# Side-chain edits in a nanobody directed at pantetheine-phosphate adenylyltransferase

The binder covered a helix of *Mycoplasmoides* pantetheine-phosphate adenylyltransferase, the loop that follows it and the neighboring strands, a surface mixing polar side chains, small hydrophobic patches and exposed backbone. All structures and binding outcomes described here were predicted by computer, not measured.

Target sequence: MKTKKALFAGTFEIFHSGHVDVLLQAAGLFDFVYVAVSYNPYKTNASPIDERLERAQAKIAELKLTNVAVIKNNGFGVICARLNGCQYLVRGIRNVNDVQHELDLATRNQELEPTIRTVLLVAKNELRHTSSTNILTPKK

Starting nanobody sequence: QVQLVETGGGLVQPGGSLRLSCTASGFDFSSNQMTWYRQAPGKQRELVAVIFTNPAYVNYTDSVRGRFTISRDNTKNMVYLQMNSLKPEDTAVYYCNVPGRDSWGQGTQVTVSS

This is the structural model for those sequences.
């Protein structure tokens, strides 16, 4: 049977409880999960990628997850997924306000890599208010 | 091409210790986390220990936690497994690998027997 591998990409400035929930779901659904810490040159307040990588490694070690790798992503998440042999991208979704954005992103990603599918994982109800829904600052 | 060569296995009594080594080549070792696996006769291969690219962060399966220590030396492209307080249940062929790779080396046999 072919190994099912998924990539969960994000800036992960802090690997907060919403990220943990999505990762735990993904680690239970897929044979292997890559947590891809993405470079973001447009976030002037972002910590250096190596510090964000280290925080993700520390959290995943704390969670005792063994089917998870932590990697850097310097480009599009879907390309990172292809380069690492993943068949799936994982994204978290909290509410209807996320849906249009995630569908648009999934559509663009499928155009780039038709063989890679996006899987949307629904956050726990109590965690749907913890993520950065108030990141309203456009990159201007 | 990726090559991973496991050494250091042997026959030990219960309560004994062994140190396994894995020599890695053919890829960027320092940019990859490393994993030790083991396979007992008639059983599926299981994960034993994980070490991330920052070697301060490690993880272990519950049955070895507190007895085994994984470490790495990026200057020598090596990963190690220090196995203390060995039990008959630890008898297996031990393998190292990179995450998600489906090809395996010869492994090194560890036999714990009174």
């Amino acid at each position: 049977m072919k190994t099912k591998k998924a990539l969960f990409a994000g800036t992960f400035e802090i690997f907060h409880s919403g990220h943990v929930d999505v990762l735990l779901q993904a680690a239970g659904l897929f044979d292997f999960v890559y947590v891809a810490v993405s470079y973001n040159p447009y976030k002037t307040n972002a910590s250096p990628i190596d510090e964000r990588l280290e925080r993700a490694q520390a959290k995943i070690a704390e969670l005792k997850l063994t089917n998870v790798a932590v990697i850097k992503n310097n480009g599009f998440g879907v390309i990172c997924a292809r380069l690492n042999g993943c068949q799936y991208l994982v994204r978290g979704i909290r509410n209807v306000n996320d849906v249009q954005h995630e569908l648009d992103l999934a559509t663009r990603n499928q155009e780039l890599e038709p063989t890679i599918r996006t899987v949307l994982l629904v956050a726990k109800n109590e965690l749907r208010h913890t993520s950065s829904t108030n990141i309203l600052t456009p990159k201007k | 091409q990726v090559q991973l060569v496991e050494t250091g296995g042997g026959l030990v009594q219960p309560g004994g210790s062994l140190r396994l080594s894995c020599t890695a080549s053919g890829f960027d070792f320092s940019s990859n986390q490393m994993t030790w696996y083991r396979q007992a006769p008639g059983k599926q291969r299981e994960l034993v220990a994980v070490i991330f690219t920052n070697p301060a962060y490690v993880n272990y399966t519950d049955s070895v936690r507190g007895r085994f220590t994984i470490s790495r030396d990026n200057t020598k492209n090596m990963v190690y497994l220090q196995m203390n307080s060995l039990k008959p249940e630890d008898t297996a062929v031990y393998y190292c690998n990179v995450p998600g790779r489906d090809s395996w080396g010869q492994g090194t046999q560890v036999t714990v027997s009174s």

Numbering runs sequentially along each chain, without an antibody numbering scheme. Each trial was compared with the parent sequence, the best design up to that point.

## Asn54→Tyr

In CDR2, the binder's Asn54 hydrogen-bonded to target Glu54 and, through its backbone, to Gln57. Replacing it with tyrosine was computed to be strongly unfavorable. No reliable pose emerged, so the cause remained unclear, and the edit was dropped.

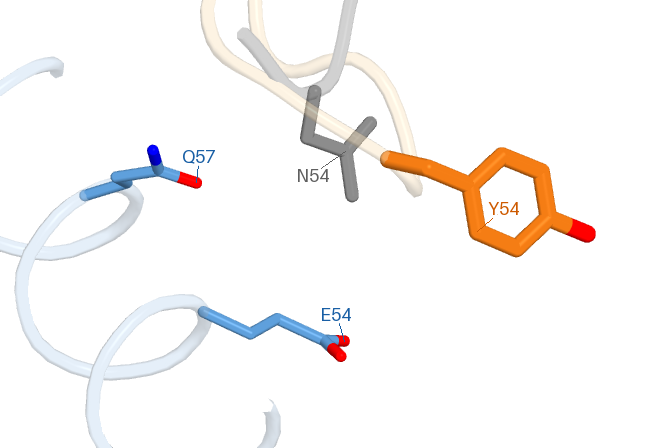
Asn54→Tyr beside target Glu54 and Gln57, with the old side chain gray, the new one orange and target residues blue. Each close-up shows one of several predicted models, with close polar atoms joined by dashes; some don't hold up in repeat predictions, and the text doesn't count them.

## Thr53→Ile and Asn59→Tyr

This trial changed CDR2's Thr53, hydrogen-bonded to target Gln57, and Asn59, which lay against Lys64 and bonded to the Leu65 backbone. The pair was computed to be highly unfavorable and was discarded. The binder could not be placed with confidence. Isoleucine lacks threonine's hydroxyl and tyrosine is much bulkier than asparagine, so either could have contributed.

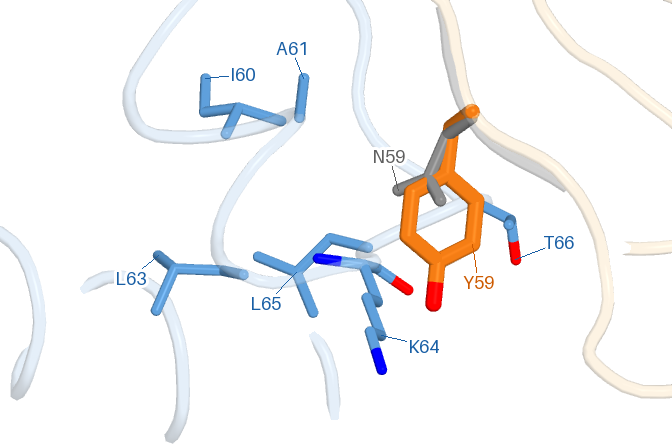
Asn59→Tyr overlaid on the parent's pose, near target Lys64, Leu65 and Thr66.

## Tyr57→Arg

The binder's Tyr57, in CDR2, hydrogen-bonded to target Glu54 and covered Glu54, Gln57, Ala58 and Ala61 on the helix. Arginine here was computed to be very unfavorable and was not kept. The pose became uncertain, perhaps because a flexible, charged chain could not replace a flat ring lying over the alanines.

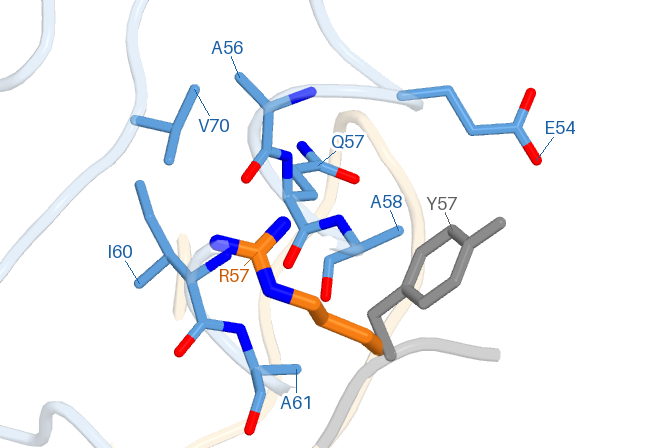
Tyr57→Arg overlaid on the parent's pose, near target Glu54, Gln57, Ala58 and Ala61.

## Asn59→Phe and Pro99→Tyr

Aromatic rings replaced the binder's Asn59, beside target Lys64 and Leu65, and CDR3's Pro99, which rested on Phe32 and Ala69. The computed effect was strongly unfavorable, leaving the parent sequence in place. Without a dependable pose, crowding at either site was only a possibility.

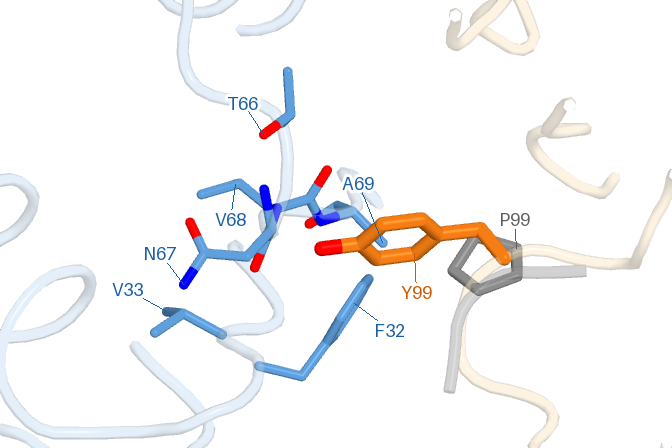
Pro99→Tyr overlaid on the parent's pose, near target Phe32 and Ala69.

## Pro99→Asn

The binder's Pro99, with its ring against target Phe32 and Ala69, was next changed alone to asparagine. This was computed to be highly unfavorable and was set aside. No trustworthy complex was obtained; this sequence may have depended on proline's packing or rigidity.

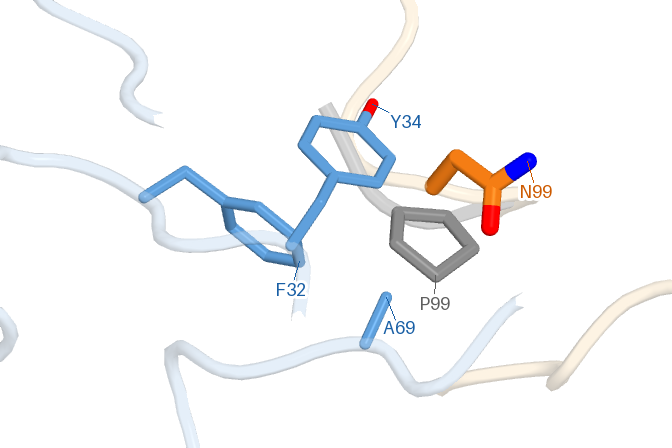
Pro99→Asn overlaid on the parent's pose, near target Phe32, Tyr34 and Ala69.

## Ala56→Lys

Lysine replaced CDR2's Ala56, which had no consistent contact with the target. The edit was computed to be favorable and entered the parent sequence. Lys56 only grazed target Glu54, but its positive charge plausibly complemented that acid without sacrificing an existing contact.

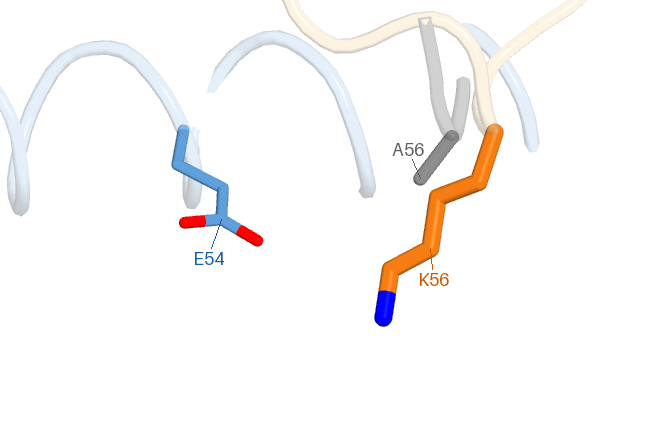
Ala56→Lys beside target Glu54.

## Phe52→Leu

Phe52 of CDR2 nestled among target Gln57, Ile60, Ala61 and Val70, between helix and strand. Substituting leucine was computed to be very unfavorable, and phenylalanine stayed. The pose was unresolved, but leucine, though hydrophobic, may have been too small to fill the site.

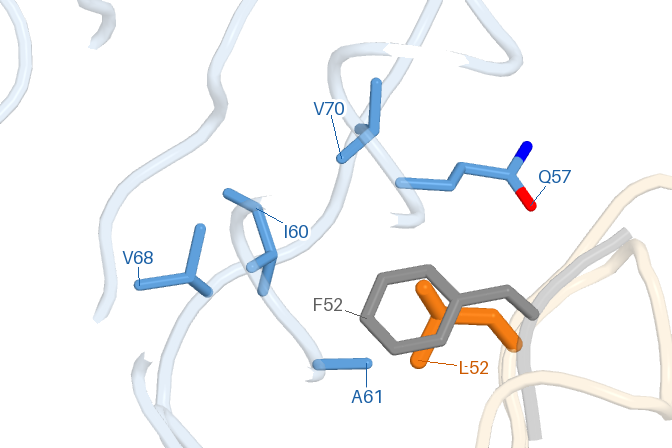
Phe52→Leu among target Gln57, Ile60, Ala61 and Val70.

## Phe52→Tyr

Tyrosine added a hydroxyl to the same binder ring, at its site by target Ile60 and Val70. The change was computed to be strongly unfavorable and was rejected. Tyr52 still touched Gln57, Ile60 and Ala61 but no longer Val70. It hydrogen-bonded to the Leu65 backbone while the binder's Asn59 lost its own bond there, suggesting competition for one partner.

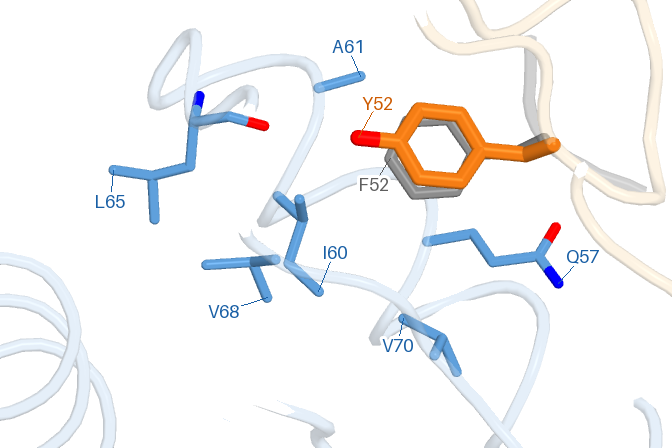
Phe52→Tyr near target Ile60, Ala61, Leu65 and Val70.

## Asn54→Met and Tyr57→Asn

Both edits altered binder residues that hydrogen-bonded to target Glu54, with Tyr57 also covering the helix as far as Ala61. Together they were computed to be highly unfavorable, and neither was retained. Met54 lay against Glu54 and kept the backbone bond to Gln57. Asn57 bonded to Gln57 and the Glu54 backbone but fell short of Ala61. The binder's Val50 and Asn59 also lost their hold on the target loop, which probably outweighed the new bonds.

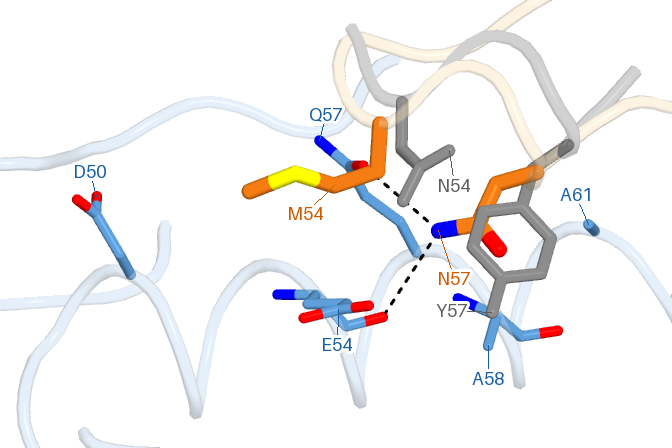
Asn54→Met and Tyr57→Asn along target Glu54, Gln57, Ala58 and Ala61.

## Phe52→Leu and Asn54→Asp

This trial exchanged the binder's Phe52, seated by target Ile60 and Val70, and Asn54, bonded to Glu54 and Gln57. The computed outcome was very unfavorable, and the parent sequence stood. No credible pose was found. Aspartate might have repelled Glu54, but the leucine had already proved costly alone.

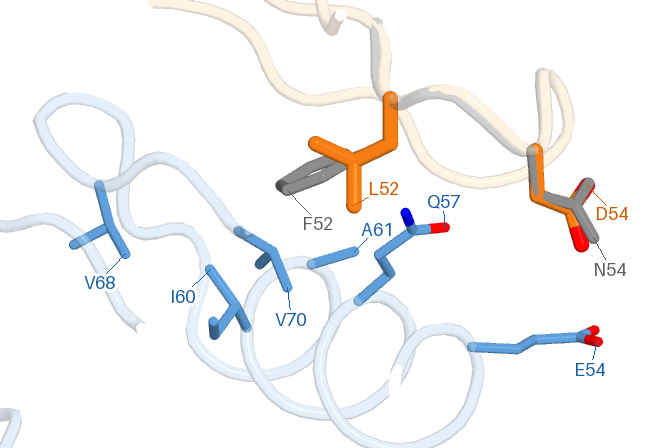
Phe52→Leu and Asn54→Asp overlaid on the parent's pose, near target Glu54, Gln57, Ile60 and Val70.

## Gly100→Asp

Gly100 in CDR3 hydrogen-bonded through its backbone to target Lys5. Aspartate in its place was computed to be strongly unfavorable and was not adopted. Despite their opposite charges, Asp100 merely brushed Lys5, and the binder's Asn54 lost its backbone bond to Gln57. The loop may have needed glycine's conformational freedom.

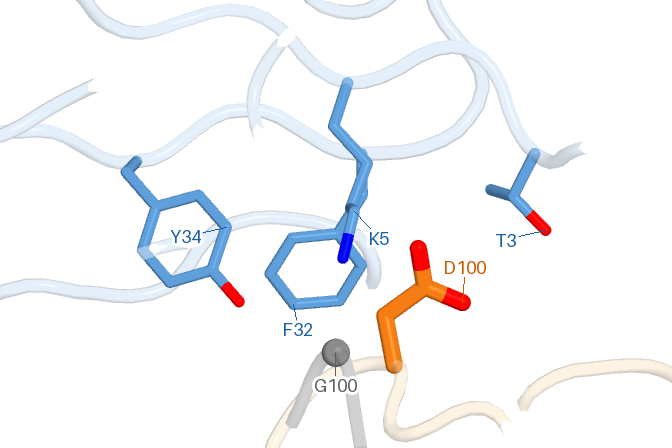
Gly100→Asp near target Lys5, Phe32 and Tyr34.

## Asn54→Tyr and Pro99→Asn

In the parent sequence, the binder's Asn54 bonded to target Glu54 and Gln57, while Pro99 touched Phe32 and Ala69 and made a backbone hydrogen bond to Tyr34. Editing both was computed to be favorable, and the variant became the parent sequence.

Tyr54 lay along Glu54 and Gln57, kept the backbone bond to Gln57 and reached a new partner, the Asp50 backbone. Asn99 retained the Tyr34 bond but gave up proline's packing, and the binder's Asn59 gained contact with Leu65. Broader coverage of the helix may have helped, although neither edit could be credited separately. Each had been unfavorable alone, before Lys56 was present, so the reversal could reflect their pairing, the lysine or both.

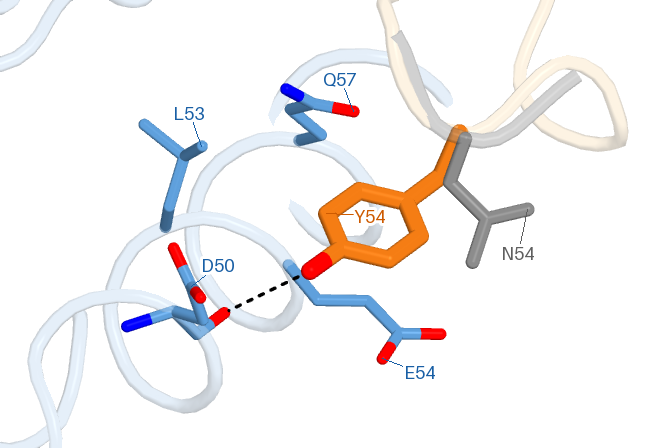
Asn54→Tyr near target Asp50, Leu53, Glu54 and Gln57.

## Gly100→Asp and Arg101→Tyr

These CDR3 edits replaced Gly100, whose backbone bonded to target Lys5, and Arg101, which skimmed Lys5 and Tyr34. The combination was computed to be highly unfavorable and was abandoned. Asp100 kept the backbone bond, formed a salt bridge with Lys5 and touched Phe32, while Tyr101 found no lasting partner. Farther away, binder Val50 left Thr66 and Asn59 lost a bond to the Ala61 backbone, so the local gains may have come with a shift of the binder.

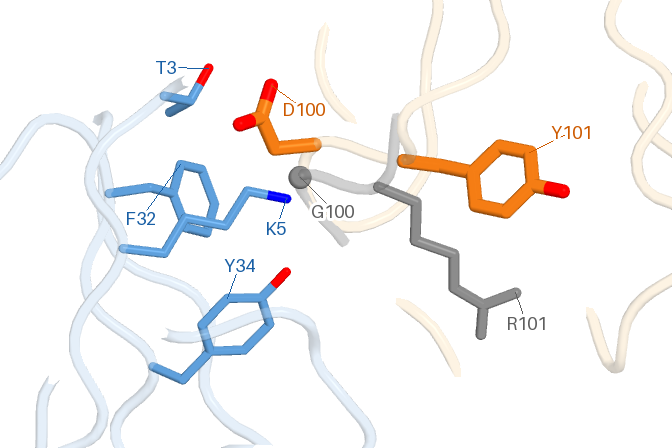
Gly100→Asp and Arg101→Tyr near target Lys5, Phe32 and Tyr34.

## Asn59→Leu

By this stage the binder's Asn59 hydrogen-bonded to the backbone of target Ile60, Ala61 and Leu65, where the helix gives way to the loop. Leucine was computed to be very unfavorable, so asparagine remained. Leu59 touched Ala61, Lys64 and Thr66 but made none of those bonds, and framework residues Leu47, Val50 and Arg65 or their neighbors lost some contact with the target loop. With the sizes so similar, the missing amide was the likely cause.

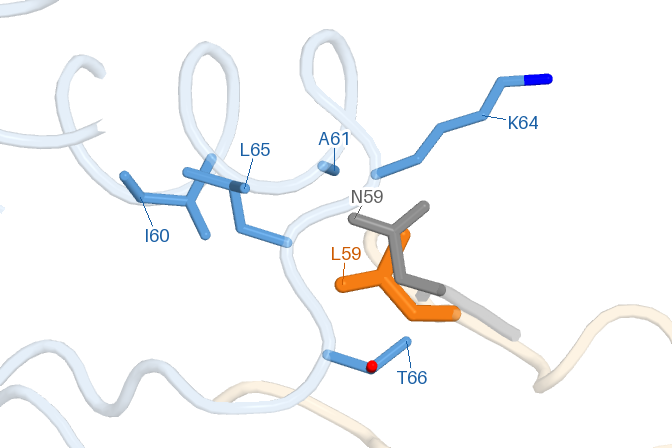
Asn59→Leu near target Ile60, Ala61, Lys64, Leu65 and Thr66.

## Phe52→Tyr in the Tyr54/Asn99 background

The binder's Phe52, still against target Gln57, Ile60, Ala61 and Val70, was again changed to tyrosine. This was computed to be unfavorable, though less severely than before, and was not carried forward. Tyr52 once more bonded to the Leu65 backbone and lost Val70. The binder's Asn59 gained contact with Thr66 but stopped packing against Ala61 and Leu65, suggesting that the hydroxyl again disturbed it.

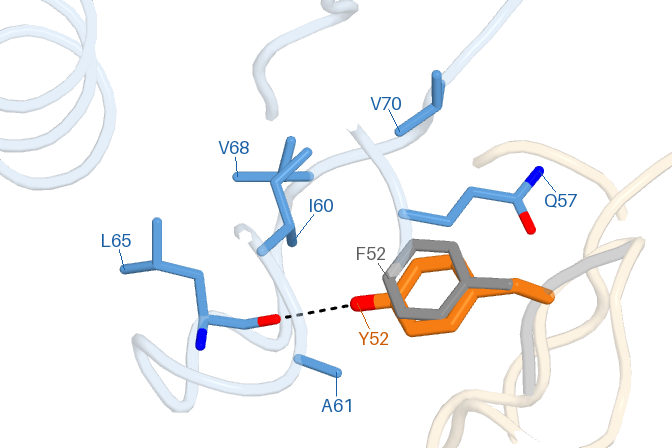
Phe52→Tyr near target Gln57, Ile60, Leu65 and Val70.

## What the predictions favor on this surface

The best design carried Asn54→Tyr, Ala56→Lys and Pro99→Asn. Its predicted binding was far more favorable than that of the starting nanobody, and its interface was modelled with confidence.

Final sequence: QVQLVETGGGLVQPGGSLRLSCTASGFDFSSNQMTWYRQAPGKQRELVAVIFTYPKYVNYTDSVRGRFTISRDNTKNMVYLQMNSLKPEDTAVYYCNVNGRDSWGQGTQVTVSS

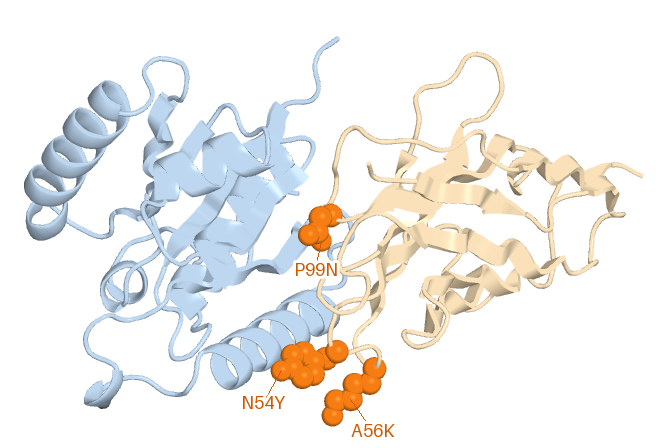
The final complex, with the target pale blue, the binder pale orange and side chains differing from the start as orange spheres.

The predictions favored a CDR2 fitted closely to the target helix: phenylalanine at binder position 52 against Ile60 and Val70, tyrosine at 57 over Ala58 and Ala61, and a small amide at 59 for the exposed backbone. Lysine suited position 56, forming a salt bridge with target Glu54 in the final model. Tyrosine at 54 and asparagine at 99 were favored only together, with Lys56 present.

The binder's Thr53 bonded to target Gln57 and its Gly100 backbone to Lys5. Untested support came from binder Gln33, bonded to the Val68 and Val70 backbone, and from Leu47 and Val50 against Thr66.

The predictions argued against leucine or tyrosine at binder position 52, arginine at 57, a hydrophobic side chain at 59 and aspartate at 100. A new hydrogen bond or salt bridge was not enough in variants that loosened the contacts around the target's helix end and adjoining loop.